# Minibinder substitutions against addiction module toxin RelE

The target was the addiction module toxin RelE from Paenibacillus.

Target sequence: MQRIFIMTAQFDKKFASLDLYDTDLKALQNDLLTSPSKGDVIQGTGGLRKLRYAREGRGKSGDARILYLDMPSQSKIILIAVFGKNEQSNLTQQEKNILKSLVAQLKSIYL

Starting binder sequence: MLVRLTQTLAGKTFAWEFDTDGDIFASLRRQARDIVEAIKDEQPPEYPFLKRLAEGEAPPEDIVYFLLPLMRANARQ

Computed backbone of the complex, before any changes:
């Protein structure tokens, strides 16, 4: 099984700002390749999922929430956003409604 | 649904407005052209991305990533 990961420069920048290294990104990608549906579906968003990533080992270093979209028919996973442990990662109903339309339009571009 | 999100750039307040029933990305690209013209002398930290958006050079996932924090900031007001 394979997926092409779509990540923006802004995602990479935010990921690094949370003290997450290339080894963390590779671990996240491997988790998603093994189980693309591991993250919980966020109802009302057209299929966005939220996954907690935590670096294994001592301490709480390297903890984040990842918002992503799995597109199995196109063999793609889009890493949409990353939130640190001190950031609110839950979406309001208004945010979900807007994202549903954005996600639908994003999917139509990649079909 | 009509959506209005405000953003402060170079000390000025701008509004992003779009209809979720229309082409959101095209609407944002058009609005970015006007905003970029209005802030081109100040070139705040957001200017490089907004210029790419205005030029049609921002991939749609970058546009979603750009909008999410604006939506979050406006929802908390």
């Amino acid at each position: 099984m394979q997926r092409i990961f779509i990540m923006t420069a802004q995602f990479d920048k935010k990921f690094a700002s949370l003290d997450l290294y290339d080894t963390d990104l590779k671990a996240l990608q491997n988790d998603l390749l093994t189980s693309p549906s591991k993250g919980d579906v966020i109802q009302g968003t057209g299929g966005l999922r939220k996954l907690r990533y935590a670096r294994e080992g001592r301490g709480k270093s390297g903890d984040a929430r990842i918002l992503y979209l799995d597109m199995p028919s196109q063999s793609k996973i889009i890493l949409i956003a990353v939130f640190g442990k001190n950031e609110q990662s839950n979406l309001t109903q208004q945010e979900k409604n807007i994202l549903k339309s954005l996600v639908a339009q994003l999917k139509s571009i990649y079909l | 649904m009509l959506v209005r999100l405000t953003q402060t750039l170079a000390g000025k307040t701008f509004a992003w407005e779009f209809d979720t029933d229309g082409d959101i990305f095209a609407s944002l690209r058009r609005q970015a052209r006007d905003i970029v013209e209005a802030i081109k002398d100040e070139q705040p930290p957001e200017y490089p991305f907004l210029k790419r958006l205005a030029e049609g050079e921002a991939p749609p996932e970058d546009i979603v990533y750009f909008l999410l924090p604006l939506m979050r900031a406006n929802a908390r007001q």

None of these binders was made or assayed, so every structure and binding effect here is a prediction.

## L67R and R72M

The L67R/R72M mutant was predicted to diminish binding sharply and could not be placed reliably on the target. In the parent sequence, L67 lay against target L102, while R72 formed a salt bridge with target E95 and hydrogen bonded to the backbone of Q88 and N90. The substitutions put a charge on a hydrophobic patch and took one from a polar site, and either could have been responsible.

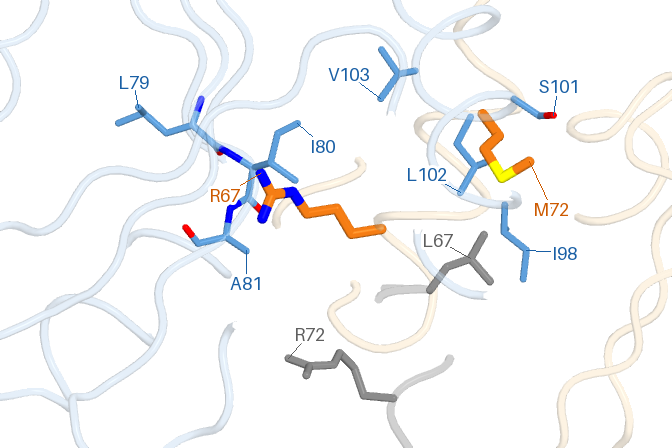
R72M and L67R overlaid on the parent's pose near target I80, I98 and L102, with old side chains gray, new ones orange and target residues blue. The close-ups each come from a single predicted structure, whose polar contacts are dashed; the text counts only contacts that most of the models share.

## M1H and I24A

Together, M1H and I24A were predicted to diminish binding. H1 lost methionine's contact with target I98. A24 kept its main-chain hydrogen bond to target Q105, but no longer covered S101, L102 and Q105 as isoleucine had. Binder L67 also left target L102, so thinner hydrophobic packing was a likely cause.

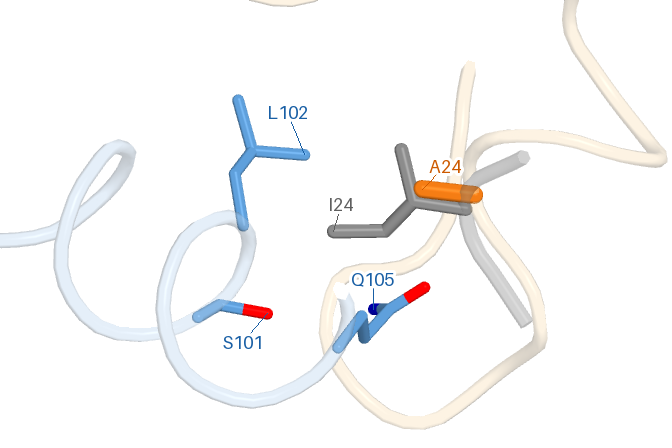
I24A beside target S101, L102 and Q105.

## E61D and M71Y

A large drop in binding was predicted for E61D with M71Y, and the modelled complex was uncertain. E61 had rested on target I6 and T8 and hydrogen bonded to Y110, which a shorter aspartate might not reach. Tyrosine at 71 put a rigid ring and a hydroxyl where flexible methionine had fitted against target I98 and L99.

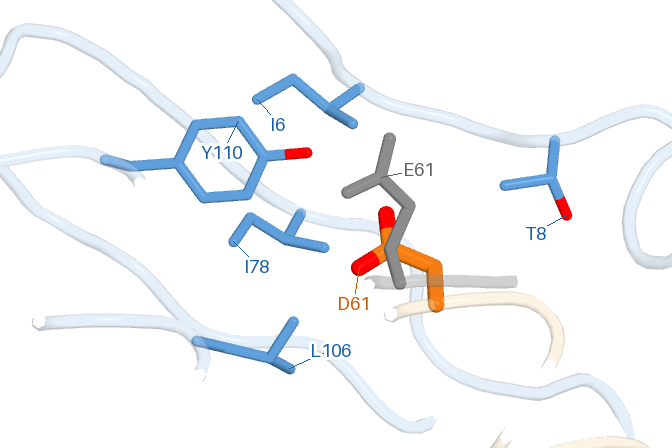
E61D with target I6, T8 and Y110.

## T20G and I24N

T20G plus I24N was predicted to diminish binding greatly, with no dependable binding mode. Both original side chains had touched target S101, and I24 also reached L102 and Q105. Glycine removed one side chain and asparagine made the other polar, probably leaving this stretch of target helix poorly covered.

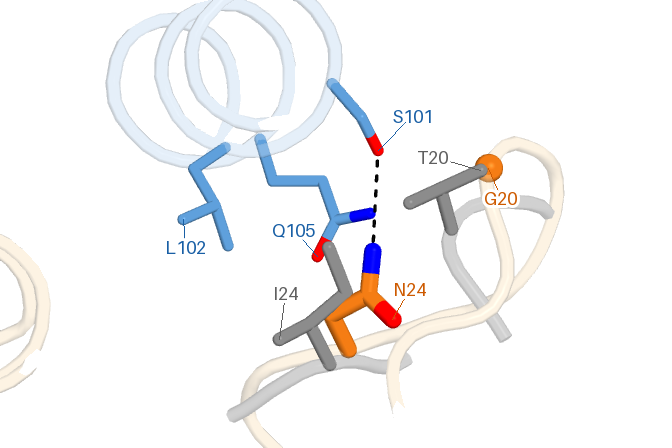
I24N and T20G near target S101, L102 and Q105.

## T20L and A75I

The T20L/A75I mutant was predicted to boost binding. L20 retained the contact with target S101 and added I98. Where A75 had only grazed target E95, isoleucine lay along Q94 and E95, whose side chains have nonpolar stems.

Elsewhere, binder E61 reached target I78, L68 met L99, and R76 hydrogen bonded to the N90 backbone. Binder D62 left target T8, and Y65 lost F11 and its hydrogen bond to Q10. The larger side chains may have buried more surface, though neither could be credited alone. This mutant became the parent sequence.

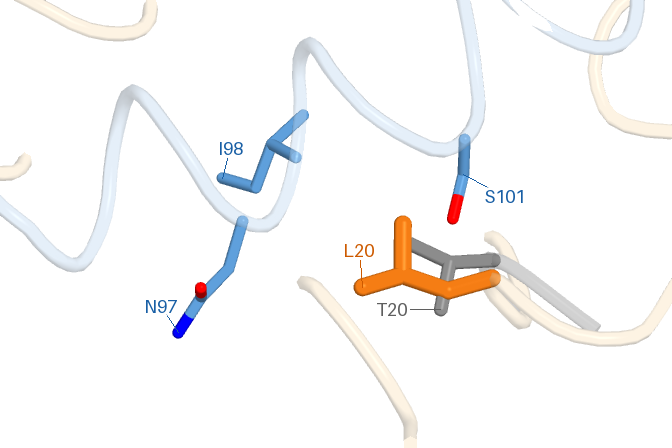
T20L next to target N97, I98 and S101.

## L68H and R72Y

Introducing L68H and R72Y was predicted to diminish binding severely and left the binder's placement unresolved. Histidine was a polar replacement for a leucine that touched target L99. Tyrosine lacked the charge with which R72 had paired with target E95, and was unlikely to reproduce its bonds to the Q88 and N90 backbone.

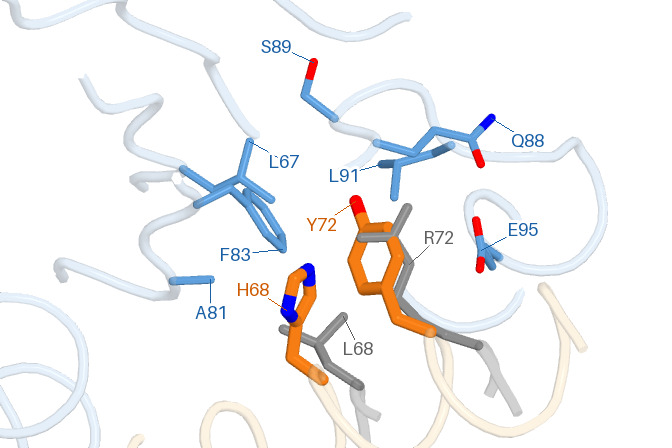
R72Y and L68H among target F83, Q88, L91 and E95.

## R72L and I75A

For R72L with I75A, predicted binding fell steeply. L72 made only a main-chain hydrogen bond to target E95, giving up arginine's salt bridge and its bonds to Q88 and N90. A75 merely brushed target T92 and E95. Binder R76 also lost its hold on target N90, T92 and E95, suggesting that this whole polar network had loosened, although D62 regained target T8.

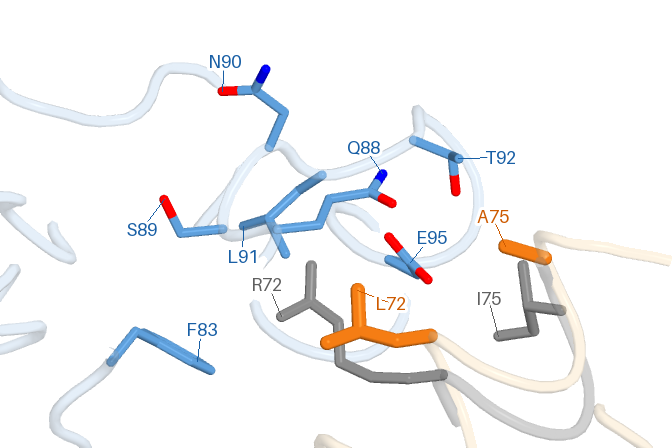
R72L and I75A with target Q88, N90, T92 and E95.

## L68E and R76L

L68E and R76L were jointly predicted to diminish binding heavily, and no trustworthy complex emerged. Glutamate placed a charge at the contact with hydrophobic target L99. Leucine could replace neither R76's salt bridge to target E95 nor its hydrogen bond to the N90 backbone. Both regions plausibly received unsuitable chemistry.

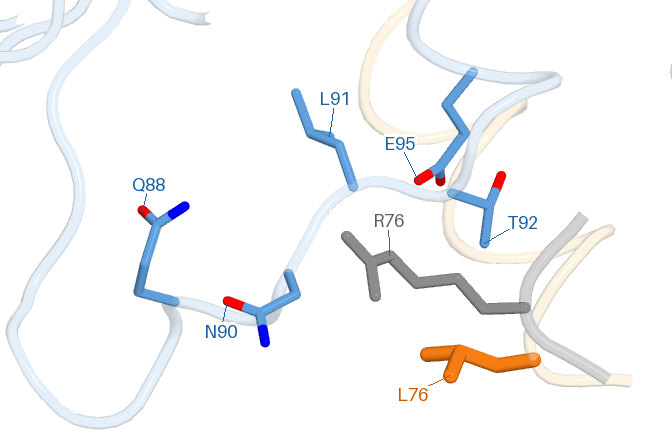
R76L near target N90, T92 and E95.

## I24Q and F25Y

The prediction for I24Q/F25Y was much weaker binding, with the binder's position in doubt. I24 and F25 had shared target L102 and Q105, with F25 extending to I109. Both substitutions added polar groups, which may have been costly to bury against that largely hydrophobic helix face.

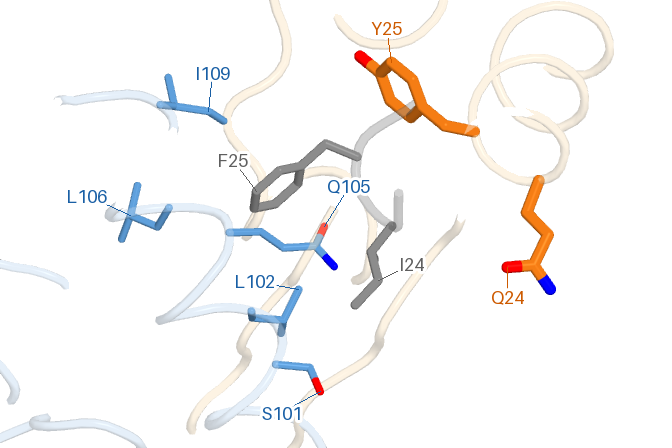
I24Q and F25Y overlaid on the parent's pose beside target L102, Q105 and I109.

## D23H and M71F

Combining D23H with M71F was predicted to diminish binding. Binder residue 23 only skimmed target Q105 in either form. F71 kept methionine's contacts with target I98 and L99 and added E95, but binder R72 lost its bond to the N90 backbone and R76 left T92. The ring may have disturbed these polar neighbours.

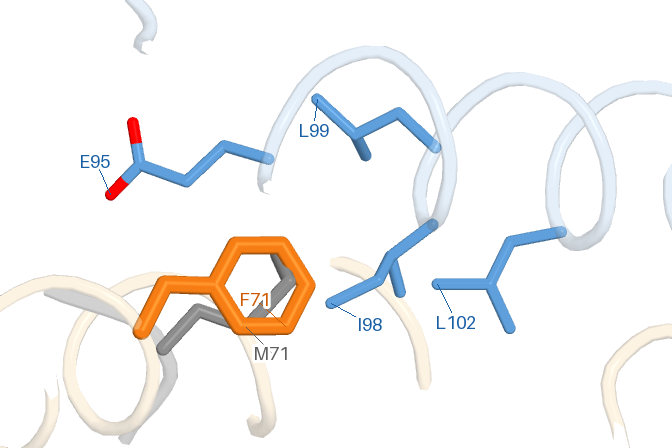
M71F against target E95, I98 and L99.

## L20T and V64I

A boost in binding was predicted for L20T with V64I. Restoring threonine at 20 gave up target I98 and kept S101. V64 had sat just short of target I80, L99 and L102, whereas the slightly longer isoleucine settled against L102 and L106. Better filling of this hydrophobic space was the likelier explanation, though it was not tested alone. Both substitutions passed into the parent sequence.

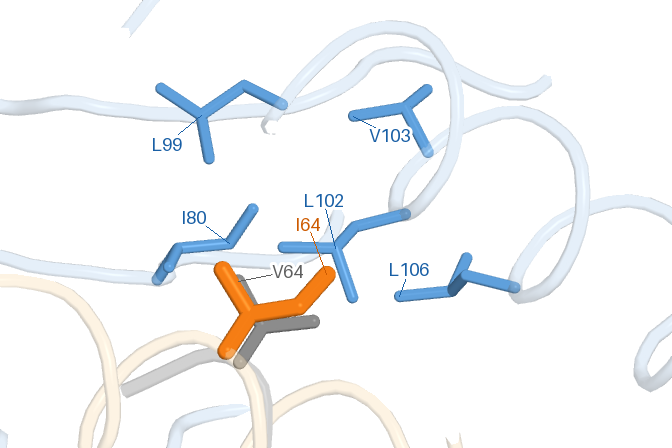
V64I among target I80, L99, L102 and L106.

## P69Q and I75A

P69Q with I75A was predicted to leave binding essentially unchanged. Binder residue 69 had no persistent target contact before or after, and A75 lost isoleucine's contacts with target Q94 and E95. Binder M71 picked up target E95 while L68 lost L99. I75 thus seemed dispensable in this setting, but the parent sequence was retained.

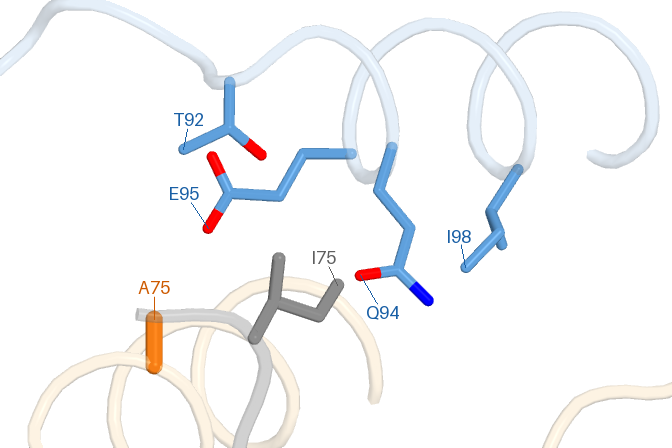
I75A near target Q94 and E95.

## L67M and R72L

The L67M/R72L mutant was predicted to diminish binding drastically. M67 did not maintain leucine's contact with target L102. L72 again offered only a main-chain bond to target E95, in place of arginine's bonds to the Q88 and N90 backbone. Binder I75 lost target Q94 and D62 gained T8. The repeated setback with R72L suggested that this site needed a hydrogen-bonding side chain.

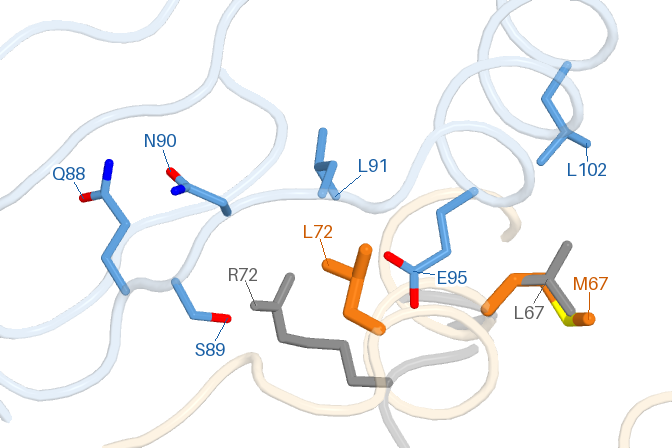
R72L and L67M with target Q88, N90, E95 and L102.

## M1Q and L67F

With M1Q and L67F, predicted binding was diminished. Q1 traded packing against target I98 for a hydrogen bond to N97, and F67 lost hold of L102. The binder moved, bringing its V3, L5 and T20 against target Q94, I98 and N97, respectively. That cost the hydrogen bonds from binder G22 to target Q105 and from R72 to Q88, as well as L68's contact with L99. Hydrophobicity alone seemed insufficient at 67, where leucine's shape may have mattered.

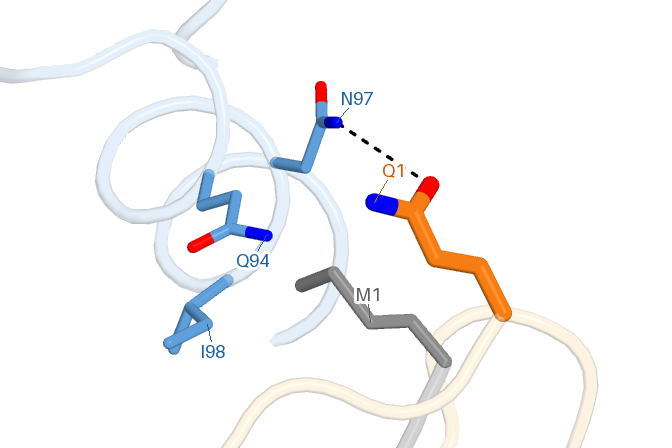
M1Q beside target Q94, N97 and I98.

## E61K and R72K

E61K paired with R72K was predicted to diminish binding substantially. K61 still touched target I6, T8 and I78, but exchanged glutamate's hydrogen bond to Y110 for one to the M7 backbone. K72 formed a salt bridge with target E95 instead of bonding to Q88 and N90. Binder F25 lost target I109 and P60 lost L106, hinting that the charge reversal at 61 had loosened the grip on the end of the target helix.

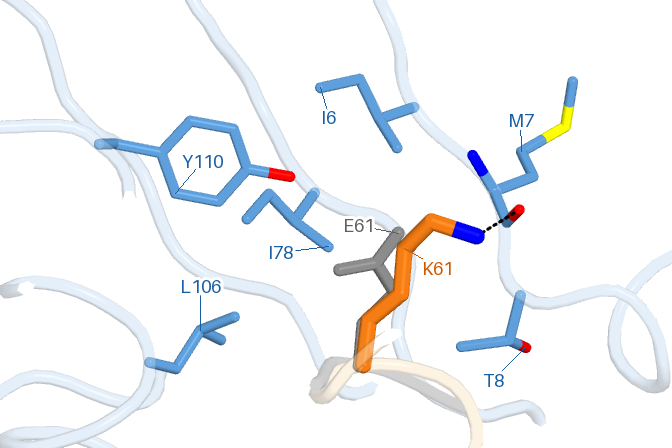
E61K with target I6, M7, T8 and Y110.

## F25R and Y65F

Binding was predicted to fall markedly with F25R and Y65F. R25 only glanced off target Q105 and I109, abandoning phenylalanine's packing there and against L102. F65 kept target Q10 but exchanged T8 and A81 for F11. Among other rearrangements, binder D62 lost its bond to the target A9 backbone and E61 left I78. Replacing a hydrophobic ring with a charge at 25 was a plausible cause, although the substitutions were not separated.

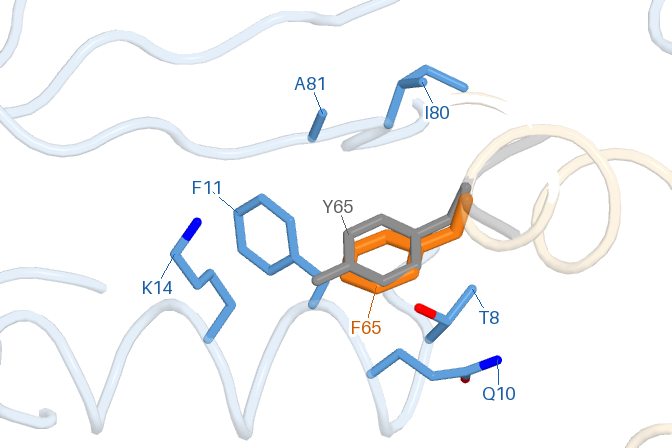
Y65F near target T8, Q10, F11 and A81.

## Y65N and R72K

The Y65N/R72K mutant was predicted to boost binding. Tyrosine had leaned on target T8, Q10 and A81. The smaller asparagine stayed against T8 and hydrogen bonded both to it and to the backbone of strand residue I80. K72 gave up target Q88, kept the bond to the N90 backbone and made a salt bridge with E95. Binder D62 also gained target T8, and binder L68 reached the target's L67.

Lysine could evidently serve at 72, which pointed to E61K as the likelier liability in their earlier pairing. Both substitutions were carried into the parent sequence.

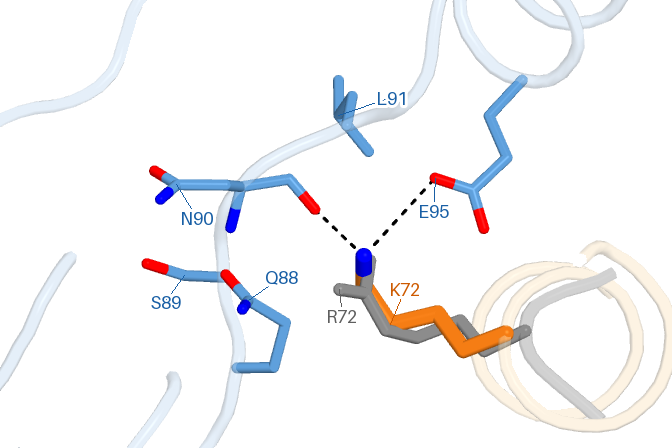
R72K beside target Q88, N90 and E95.

## E61Q and I64V

E61Q together with I64V was predicted to diminish binding strongly. Q61 preserved the hydrogen bond to target Y110, though it lost I6 and gained I80. V64 touched target I80 but no longer L102 or L106. Binder N65 lost target T8 and D62 lost its bond to A9, despite new contacts from binder F25, P59 and P60. Reduced packing at 64 fitted the earlier gain with isoleucine, but the missing charge at 61 may also have mattered.

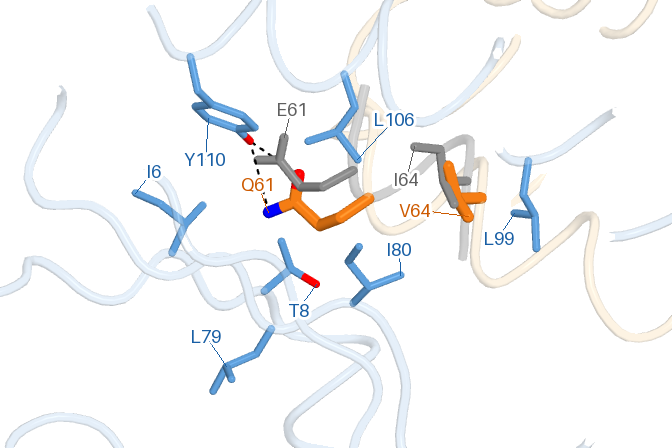
E61Q and I64V among target I6, T8, I80, L106 and Y110.

## The resulting binder

The best design was the Y65N/R72K mutant, which differed from the start by V64I, Y65N, R72K and A75I. It was predicted to bind far better than the starting binder, with a confidently modelled interface.

Final binder sequence: MLVRLTQTLAGKTFAWEFDTDGDIFASLRRQARDIVEAIKDEQPPEYPFLKRLAEGEAPPEDIINFLLPLMKANIRQ

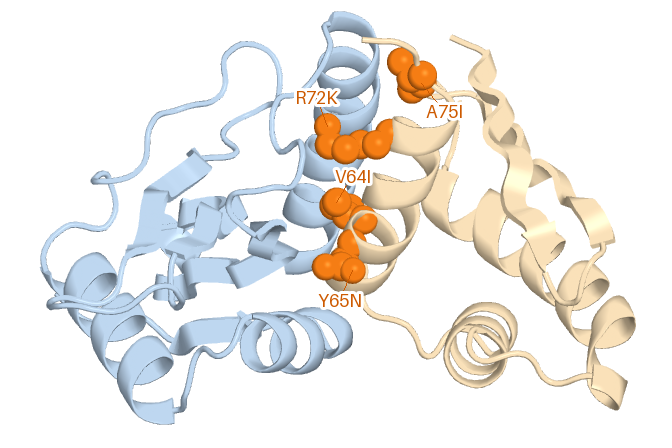
The whole final complex, with the target pale blue, the binder pale orange and side chains that differ from the start as orange spheres.

## What the predictions favored

The predictions favored hydrophobic cover along the target helix bearing I98, L99, L102, L106 and I109. Binder I24, F25, I64, L67, L68 and M71 supplied much of it, helped by M1, V3, F18 and P60. Fit appeared to matter too: designs did better with isoleucine than valine at 64, and with leucine at 67 and methionine at 71 than with aromatic rings.

Around that core, the predictions favored specific polar partners. These were glutamate at 61 for target Y110, asparagine at 65 for target T8 and the I80 backbone, and lysine or arginine at 72 for target E95 and the N90 backbone. The main chain of binder G22 and I24 bonded to target Q105. Positions 20 and 75 appeared more tolerant.

Because substitutions came in pairs, individual effects remained inferences. With that caveat, the predictions argued against polar or charged replacements at binder positions 24, 25, 67 and 68, shrinking I24 or I64, replacing E61, and removing the positive charge at 72.